Researcher: The site on this small domain is awkward chemically: greasy and aromatic side chains sit among positive charges, with an acid close by. A binder has to cover the oily part without stranding a charge or a polar group. The target is the FtsK gamma domain-containing protein from Bacillus, and the binder is a nanobody. Here are the two chains.

Target sequence: MKKSLTYEEVRDWVMSNPFGDRTMSPIAIKYRYMISYMDAAKFLERLEQDGIVSQWDEVVGSPRTILKTSQSSGNV

Starting nanobody, our first template: QVQLVETGGGLVQPGGSLKLSCAASGSISRFYVMGWYRQAPGKQRELVATMLKNEPLISEDSVKGRFTISRDNAKNTVYLQMNSLKPEDTAVYYCNAARDRGGEVEYWGQGTQVTVSS

A model of the two together, with the target as the first chain:
């Protein structure tokens, strides 16, 4: 049965650095969760507000940089 | 300008295998997403498998364990290895590609027929 997608689920996936290069784009979220492009972009706006991804550079579809990851090395 | 060309379809007996290929031409940009959908007569097109960047996403319901997706970034090509084929896999298989820039711009191939029949 299909479950509602939550912000926390998307946030946790993004913070896992799923592609290993600390990038995240609206298309990635769209295809990962089979949602609309607009809804994927809204998740990124929320992630930006929470300081998890970089500010949008105003280029449609451009990837954001993941600023906070759950895989933190912690040991700077 | 951008063209997706599918190859590898055909007629095969149940239990057989096919490997589909889809090459993108007419663009020097890499696609963020390349994958496969299928449509059987009288049914809606459904996702089979896609490469999201370099991570495979495969539909779990009907094809898990039987189909494998892979990608050759240097050739801008995606492959679908289909094993243990069943009559219900009969469909037109469409290649799909999308960029991570320019918004929701998708490209579709013309499709290749796969028929699984005795």
């Amino acid at each position: 049965m299909k479950k509602s997608l939550t912000y926390e689920e998307v946030r946790d996936w993004v913070m896992s650095n799923p592609f290993g290069d600390r990038t995240m784009s609206p298309i990635a979220i769209k295809y990962r969760y089979m949602i609309s492009y607009m809804d994927a972009a809204k998740f990124l706006e929320r992630l930006e507000q929470d300081g998890i991804v970089s500010q949008w550079d105003e280029v449609v579809g451009s990837p954001r940089t993941i600023l906070k990851t759950s895989q933190s090395s912690g040991n700077v | 300008q951008v063209q997706l060309v599918e190859t590898g379809g055909g007629l095969v007996q149940p239990g057989g295998s096919l490997k589909l290929s889809c090459a993108a031409s007419g663009s020097i940009s890499r696609f963020y997403v390349m994958g496969w959908y299928r449509q059987a007569p009288g049914k809606q097109r459904e996702l089979v498998a896609t490469m999201l960047k370099n991570e495979p996403l495969i539909s779990e319901d009907s094809v898990k364990g039987r189909f494998t997706i892979s990608r050759d970034n240097a050739k801008n090509t995606v492959y679908l290895q289909m094993n243990s084929l069943k009559p219900e896999d009969t469909a037109v298989y469409y290649c799909n590609a999308a960029r991570d820039r320019g918004g929701e711009v998708e490209y579709w191939g013309q499709g290749t027929q796969v028929t699984v029949s005795s």

Modeller: Residues are counted sequentially along each chain, not by an antibody scheme. The structures are computed models, and every effect on binding is read from a structure prediction model's scoring of the interface; nothing here is measured. In the template, CDR2 lies over the target's Phe19, Ala28 and Arg32, while CDR1 and CDR3 approach Ile27, Lys30, Tyr31 and Tyr37.

Researcher: Start in CDR3 with A98M/E106D, which lengthens one side chain and shortens an acid. What happens?

Modeller: The mutant ranks worse, so the template stays. In the template, Ala98 packs against the target's Tyr31 and Glu106 hydrogen-bonds to the same residue. The model settles on no reliable placement for the mutant. Asp is shorter than Glu and may not reach Tyr31 as well, but the two mutations are not separated.

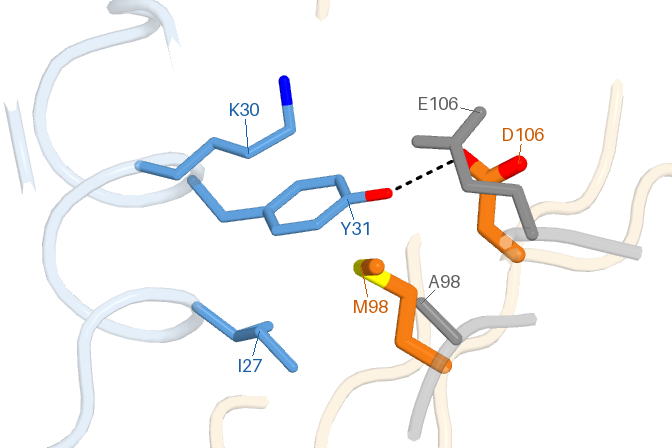
Close-up of A98M/E106D near the target's Ile27, Lys30 and Tyr31, with the old side chains gray, the new ones orange and the target's residues blue. The close-ups each come from a single predicted structure, whose polar contacts are dashed; the text follows the consensus of the predictions, so the two can differ.

Researcher: What about A98V alone, a smaller step at that CDR3 position?

Modeller: It is level with the template by the score, and the template is kept. Val98 still packs on Tyr31 and adds Ile27. Nearby, Asp100 and Glu104 also reach Ile27, and Glu104 gains a hydrogen bond to Tyr31, but Arg101 lets go of the target's Ser62. The gains and the loss may roughly cancel.

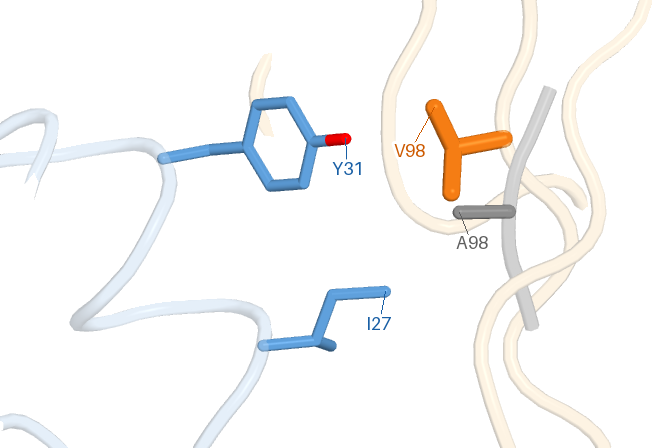
Close-up of A98V beside the target's Ile27 and Tyr31.

Researcher: Now L52F/G103Q: an aromatic ring in CDR2 and a polar side chain on a CDR3 glycine.

Modeller: This mutant is inferior by the score and is dropped. Leu52 packs on Phe19, Ala28 and Arg32 of the target, whereas Gly103 only grazes Ile27, Tyr37 and Val60. With both changed, no trustworthy pose emerges. Both new side chains are larger, so crowding is a possible cause, though the blame can't be divided.

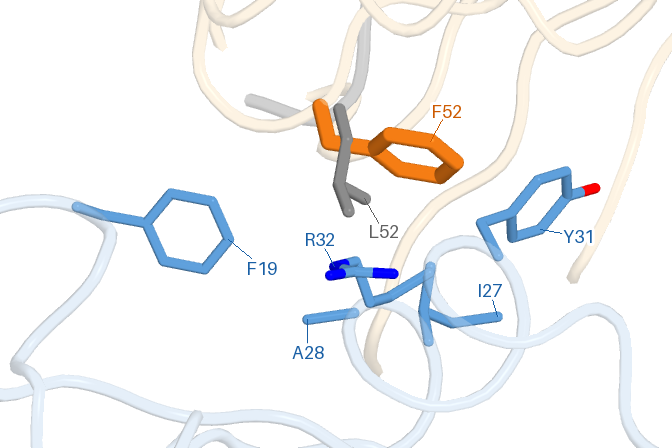
Close-up of L52F, laid onto the earlier design's pose, near the target's Phe19, Ile27, Ala28, Tyr31 and Arg32.

Researcher: Does V33F/G102N fare differently? It puts a ring in CDR1 and an amide in CDR3.

Modeller: It is predicted to impair binding, and the template stands. Val33 packs on the target's Tyr31; Gly102 makes only slight contact with Val60. The mutant's interface is not resolved with any confidence. Phe is much bulkier than Val and may not fit beside Tyr31, but G102N could equally matter.

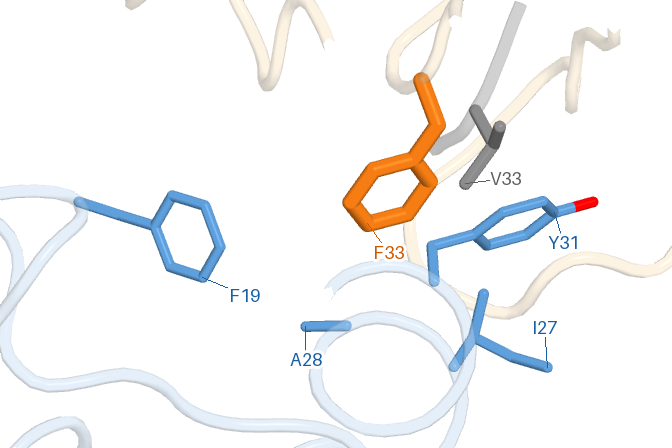
Close-up of V33F near the target's Phe19, Ile27, Ala28 and Tyr31.

Researcher: Next is L52Q/G102R, with a polar group in CDR2 and a positive charge in CDR3.

Modeller: The pair ranks worse than the template, which carries on unchanged. Leu52 loses its oily character, and Phe19 and Ala28 probably offer little to an amide. At 102, Arg brings positive charge to a target surface that already holds several. The model commits to no pose, so neither idea can be checked against new contacts.

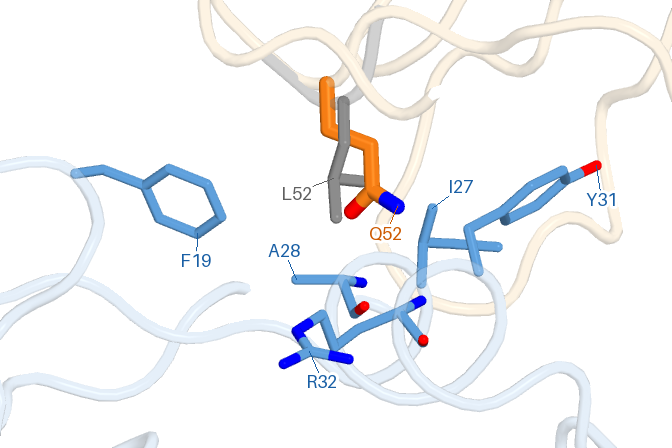
Close-up of L52Q, laid onto the earlier design's pose, near the target's Phe19, Ile27, Ala28, Tyr31 and Arg32.

Researcher: And L52K by itself?

Modeller: Inferior by the score, and this time a single mutation is responsible. The template keeps Leu52, with its packing on Phe19, Ala28 and Arg32. Lys would set a positive charge close to the target's Arg32, a likely source of repulsion. The mutant's own contacts can't be read with confidence.

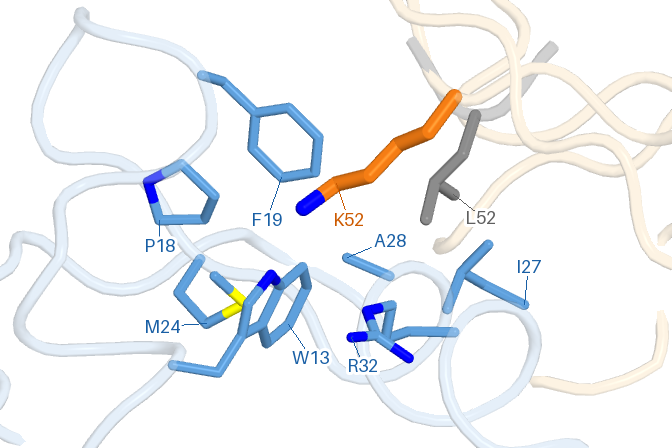
Close-up of L52K, laid onto the earlier design's pose, near the target's Trp13, Pro18, Phe19, Met24, Ile27, Ala28 and Arg32.

Researcher: L57F/G103L adds oily bulk to CDR2 and CDR3 together. What is the result?

Modeller: No real change in rank, so the template is retained. Phe57 keeps Leu57's packing on Arg32 and adds the target's Trp13. Leu103 finds no lasting partner, and Glu104 loses its contact with Tyr37. The new aromatic contact may be offset by what slips in CDR3.

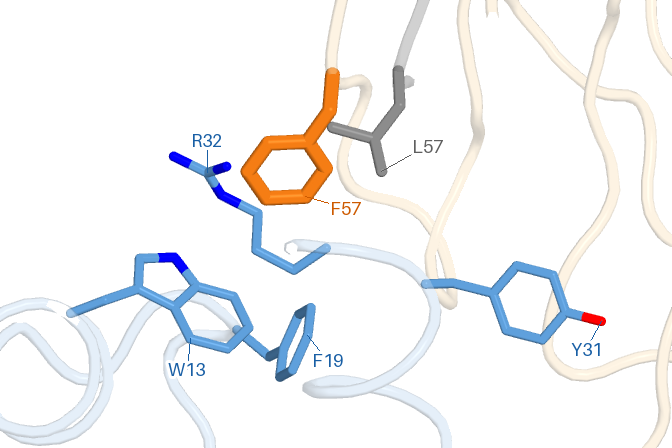
Close-up of L57F near the target's Trp13, Phe19, Tyr31 and Arg32.

Researcher: In CDR2, E55I swaps an acid for a branched aliphatic side chain. How does that rank?

Modeller: It ranks better and becomes the new template. Glu55 packs on the target's Phe19; Ile55 does too, and also takes in Pro18. The likely reason is polarity: an oily side chain suits these two oily neighbours better than a charged one.

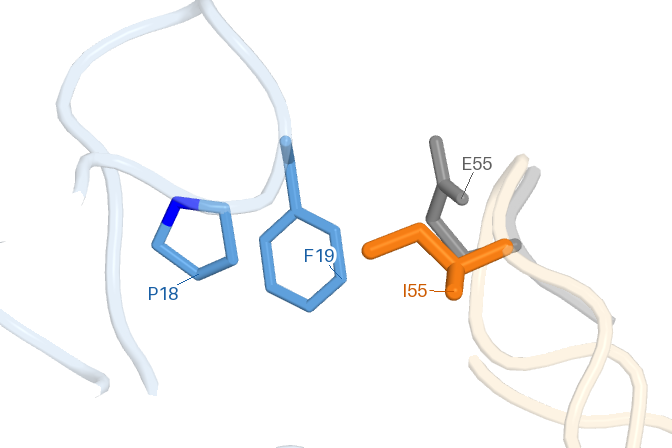
Close-up of E55I beside the target's Pro18 and Phe19.

Researcher: From that template, take I55E/E106G, which restores the acid in CDR2 and strips the side chain from Glu106 in CDR3.

Modeller: The mutant ranks far worse, and Ile55 and Glu106 both stay. Ile55's packing on Pro18 and Phe19 is at stake, as is Glu106's hydrogen bond to Tyr31, and no dependable pose replaces them. Since the starting design carried Glu55 with a readable interface, losing Glu106 may well contribute, but no mutant tests it alone.

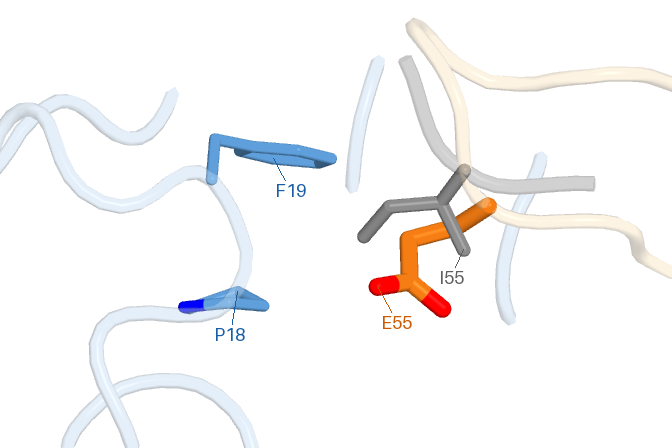
Close-up of I55E beside the target's Pro18 and Phe19.

Researcher: Try K53R/E104I: one positive side chain for another in CDR2, and an acid for an aliphatic in CDR3.

Modeller: This one is superior by the score, and both mutations enter the template. Arg53 does what Lys53 did: it packs on Phe19, forms a salt bridge with the target's Asp21 and hydrogen-bonds to Thr23. Glu104 packs on Lys30 and Tyr37 and has a salt bridge to Lys30. Ile104 gives up that bridge but adds Ile27 and Tyr31. The contact gain is at 104, which suggests oily packing outweighs the lost charge pair, though the mutations aren't scored apart.

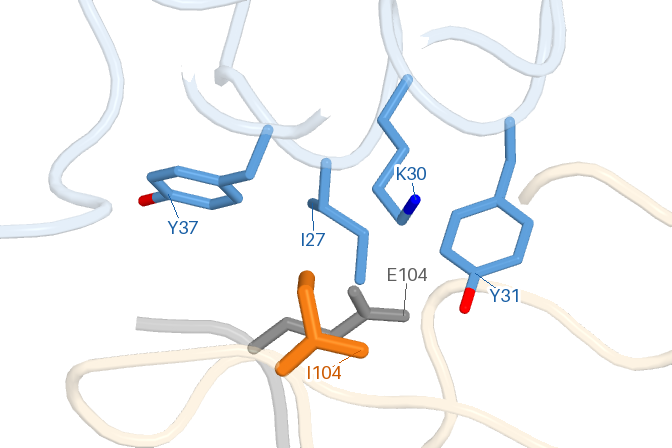
Close-up of E104I near the target's Ile27, Lys30, Tyr31 and Tyr37.

Researcher: What does S59P/D100E do, with a proline at the end of CDR2 and a longer acid in CDR3?

Modeller: It is predicted to impair binding, so neither mutation is kept. Position 59 has no lasting contact before or after. Asp100 packs on Ile27 and hydrogen-bonds to Tyr37; Glu100 keeps the hydrogen bond and packs on Tyr37 and Gly61, but leaves Ile27. Tyr32 picks up Ser25. The longer acid may simply sit less well, although a proline effect on the loop can't be excluded.

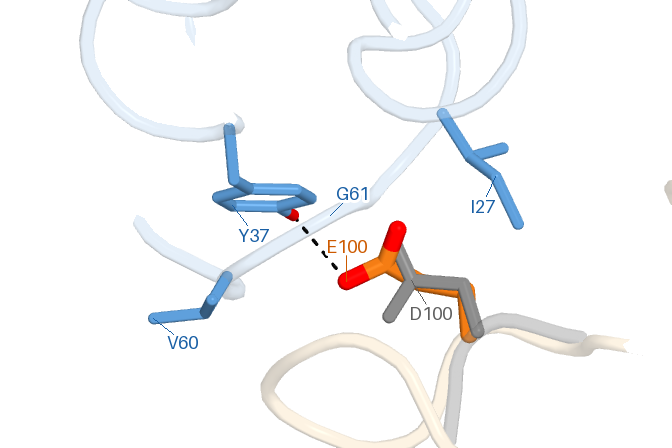
Close-up of D100E near the target's Ile27, Tyr37, Val60 and Gly61.

Researcher: N54L puts an oily side chain in CDR2, between two positions already discussed. Does it help?

Modeller: No, it ranks worse, and Asn54 remains in the template. Asn54 makes only a marginal contact with Phe19, and Leu54 has no stable contact at all. An oily side chain without a partner probably stays exposed to water, which would be a cost.

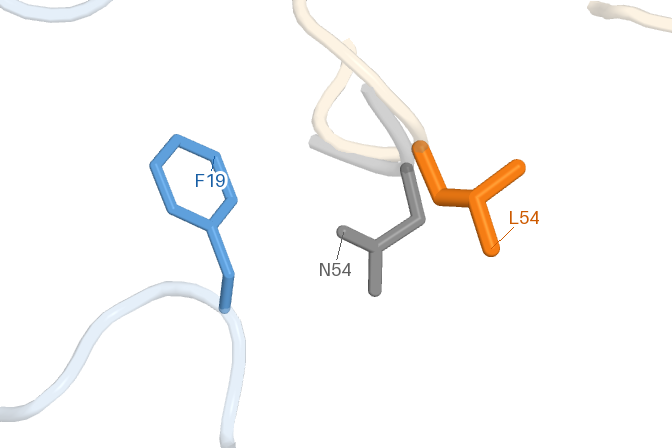
Close-up of N54L beside the target's Phe19.

Researcher: Consider L52Y/L57V, a larger aromatic and a smaller aliphatic, both in CDR2.

Modeller: The mutant is far inferior by the score, and both leucines stay. In this template Leu52 packs on Trp13, Phe19, Ala28 and Arg32, and Leu57 on Arg32. The model finds no convincing arrangement for the replacements. Tyr may be too large for position 52, but Val57 also offers less surface, and the two effects remain tangled.

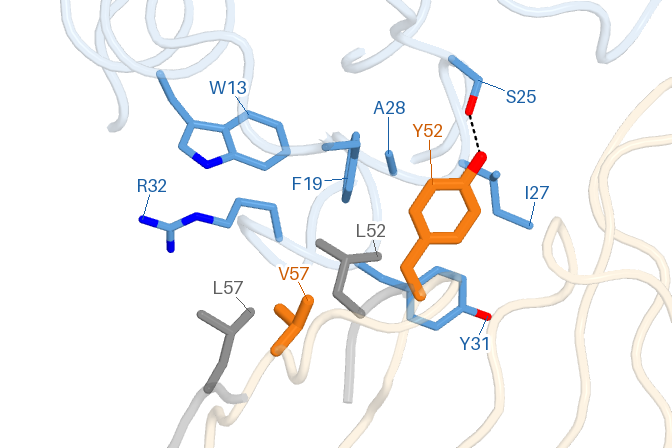
Close-up of L52Y/L57V near the target's Trp13, Phe19, Ser25, Ile27, Ala28, Tyr31 and Arg32.

Researcher: L52I/I55Y reshapes the aliphatic at 52 and places the aromatic at 55 instead. And here?

Modeller: It ranks better, and the pair becomes the template. Ile52 holds Phe19, Ala28 and Arg32, trading Trp13 for Tyr31. Tyr55 keeps Pro18 and Phe19, and both packs on Trp13 and hydrogen-bonds to it. Tyr32 also reaches Ser25. An aromatic side chain with a polar end plausibly suits this Trp-Pro-Phe corner, but the credit belongs to the pair.

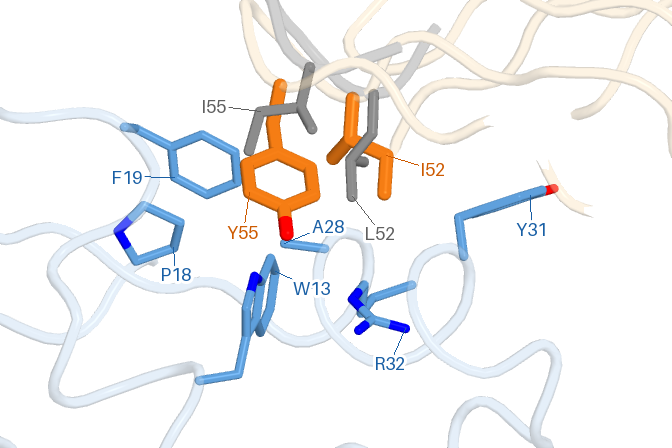
Close-up of L52I/I55Y near the target's Trp13, Pro18, Phe19, Ala28, Tyr31 and Arg32.

Researcher: Suppose Tyr55 goes back to Ile while a CDR3 arginine is removed: Y55I/R99G.

Modeller: Binding is predicted to be strongly impaired, so Tyr55 and Arg99 stay. Tyr55 supplies the hydrogen bond to Trp13 and packing on Trp13, Pro18 and Phe19; Arg99 has only a faint contact with Ile27. No firm pose is available for the mutant. Ile55 served an earlier template, so its return alone may not account for so large a drop, and the contacts don't settle the matter.

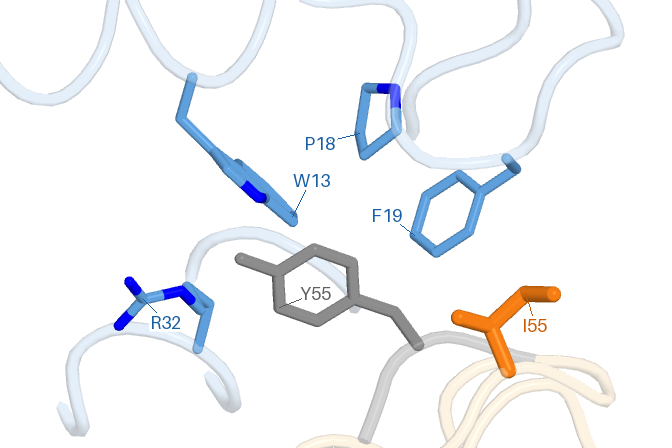
Close-up of Y55I near the target's Trp13, Pro18, Phe19 and Arg32.

Researcher: R30S removes a positive charge from CDR1. What does the score say?

Modeller: It makes no appreciable difference, and the template keeps Arg30. Neither Arg30 nor Ser30 has a lasting contact with the target, which fits the flat result.

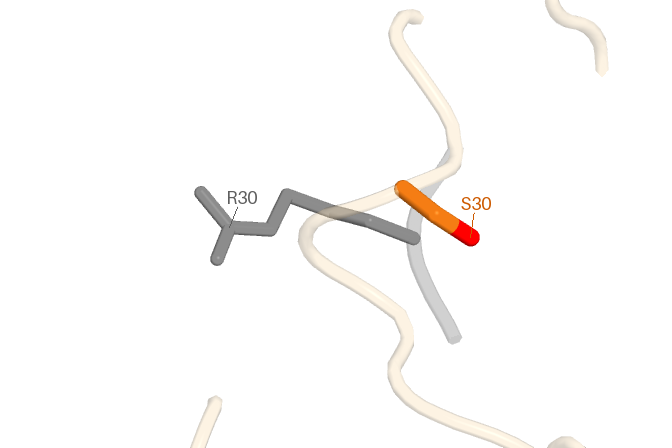
Close-up of R30S, with no target residue close enough to be drawn.

Researcher: Last in CDR2, I52L/Y55G: one aliphatic for another, and a side chain deleted.

Modeller: It ranks far worse, and the template is unchanged. Ile52 packs on Phe19, Ala28, Tyr31 and Arg32, and Tyr55 covers Trp13, Pro18 and Phe19. Leu52 was acceptable in earlier templates, so the missing Tyr55 side chain is the likelier cause. That stays an inference, because the mutations came together and the pose is uncertain.

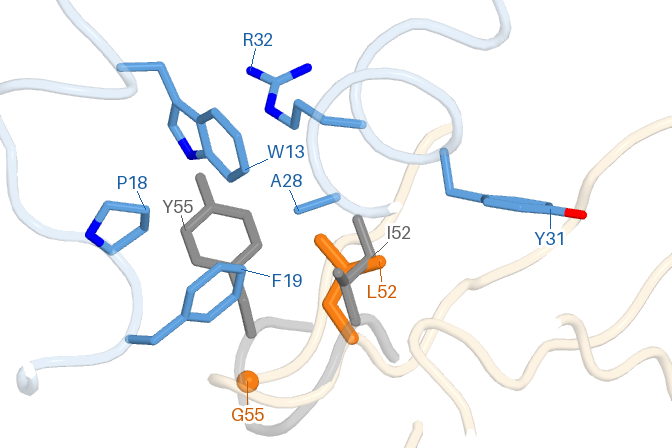
Close-up of I52L/Y55G, laid onto the earlier design's pose, near the target's Trp13, Pro18, Phe19, Ala28, Tyr31 and Arg32.

Researcher: Which design stands at the end?

Modeller: The template carrying L52I, K53R, E55Y and E104I relative to the start. It ranks far better than the starting nanobody, with a confidently predicted interface; whether it binds in reality is unknown.

Final nanobody: QVQLVETGGGLVQPGGSLKLSCAASGSISRFYVMGWYRQAPGKQRELVATMIRNYPLISEDSVKGRFTISRDNAKNTVYLQMNSLKPEDTAVYYCNAARDRGGIVEYWGQGTQVTVSS

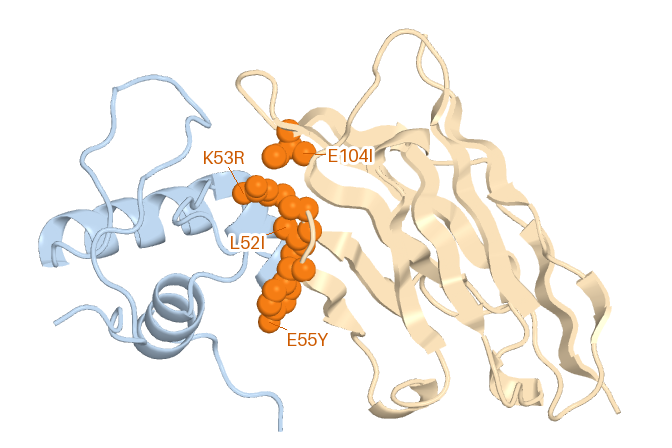
The whole final complex, with the target pale blue, the binder pale orange and the side chains that differ from the start shown as orange spheres.

Researcher: So what does this target want from a binder?

Modeller: The predictions favor an oily CDR2 centre with a positive charge beside it. Position 52 wants a compact aliphatic, Leu or Ile, against Phe19 and Ala28. Lys fails there alone, and Phe, Gln and Tyr fail in company. Position 55 favors Ile over Glu, and Tyr does well alongside Ile52, reaching Trp13, Pro18 and Phe19. At 53, Lys or Arg can pair with Asp21.

Researcher: And the other loops?

Modeller: In CDR3, Ile104 looks well suited to Ile27, Tyr31 and Tyr37, though it arrived with K53R. Glu106 is best kept for Tyr31: both mutants that replace it lose rank, each with a second mutation. Position 98 accepts Ala or Val, and Asp100 seems preferable to Glu. In CDR1, Val33 is the safer choice beside Tyr31, since Phe was tried only with G102N.

Researcher: What should be avoided?

Modeller: Avoid charge or excess bulk at 52, and an oily side chain at 54, where it finds no partner. Changes at 30 appear to matter little. Where mutations were paired, treat the lesson as provisional until each is scored alone.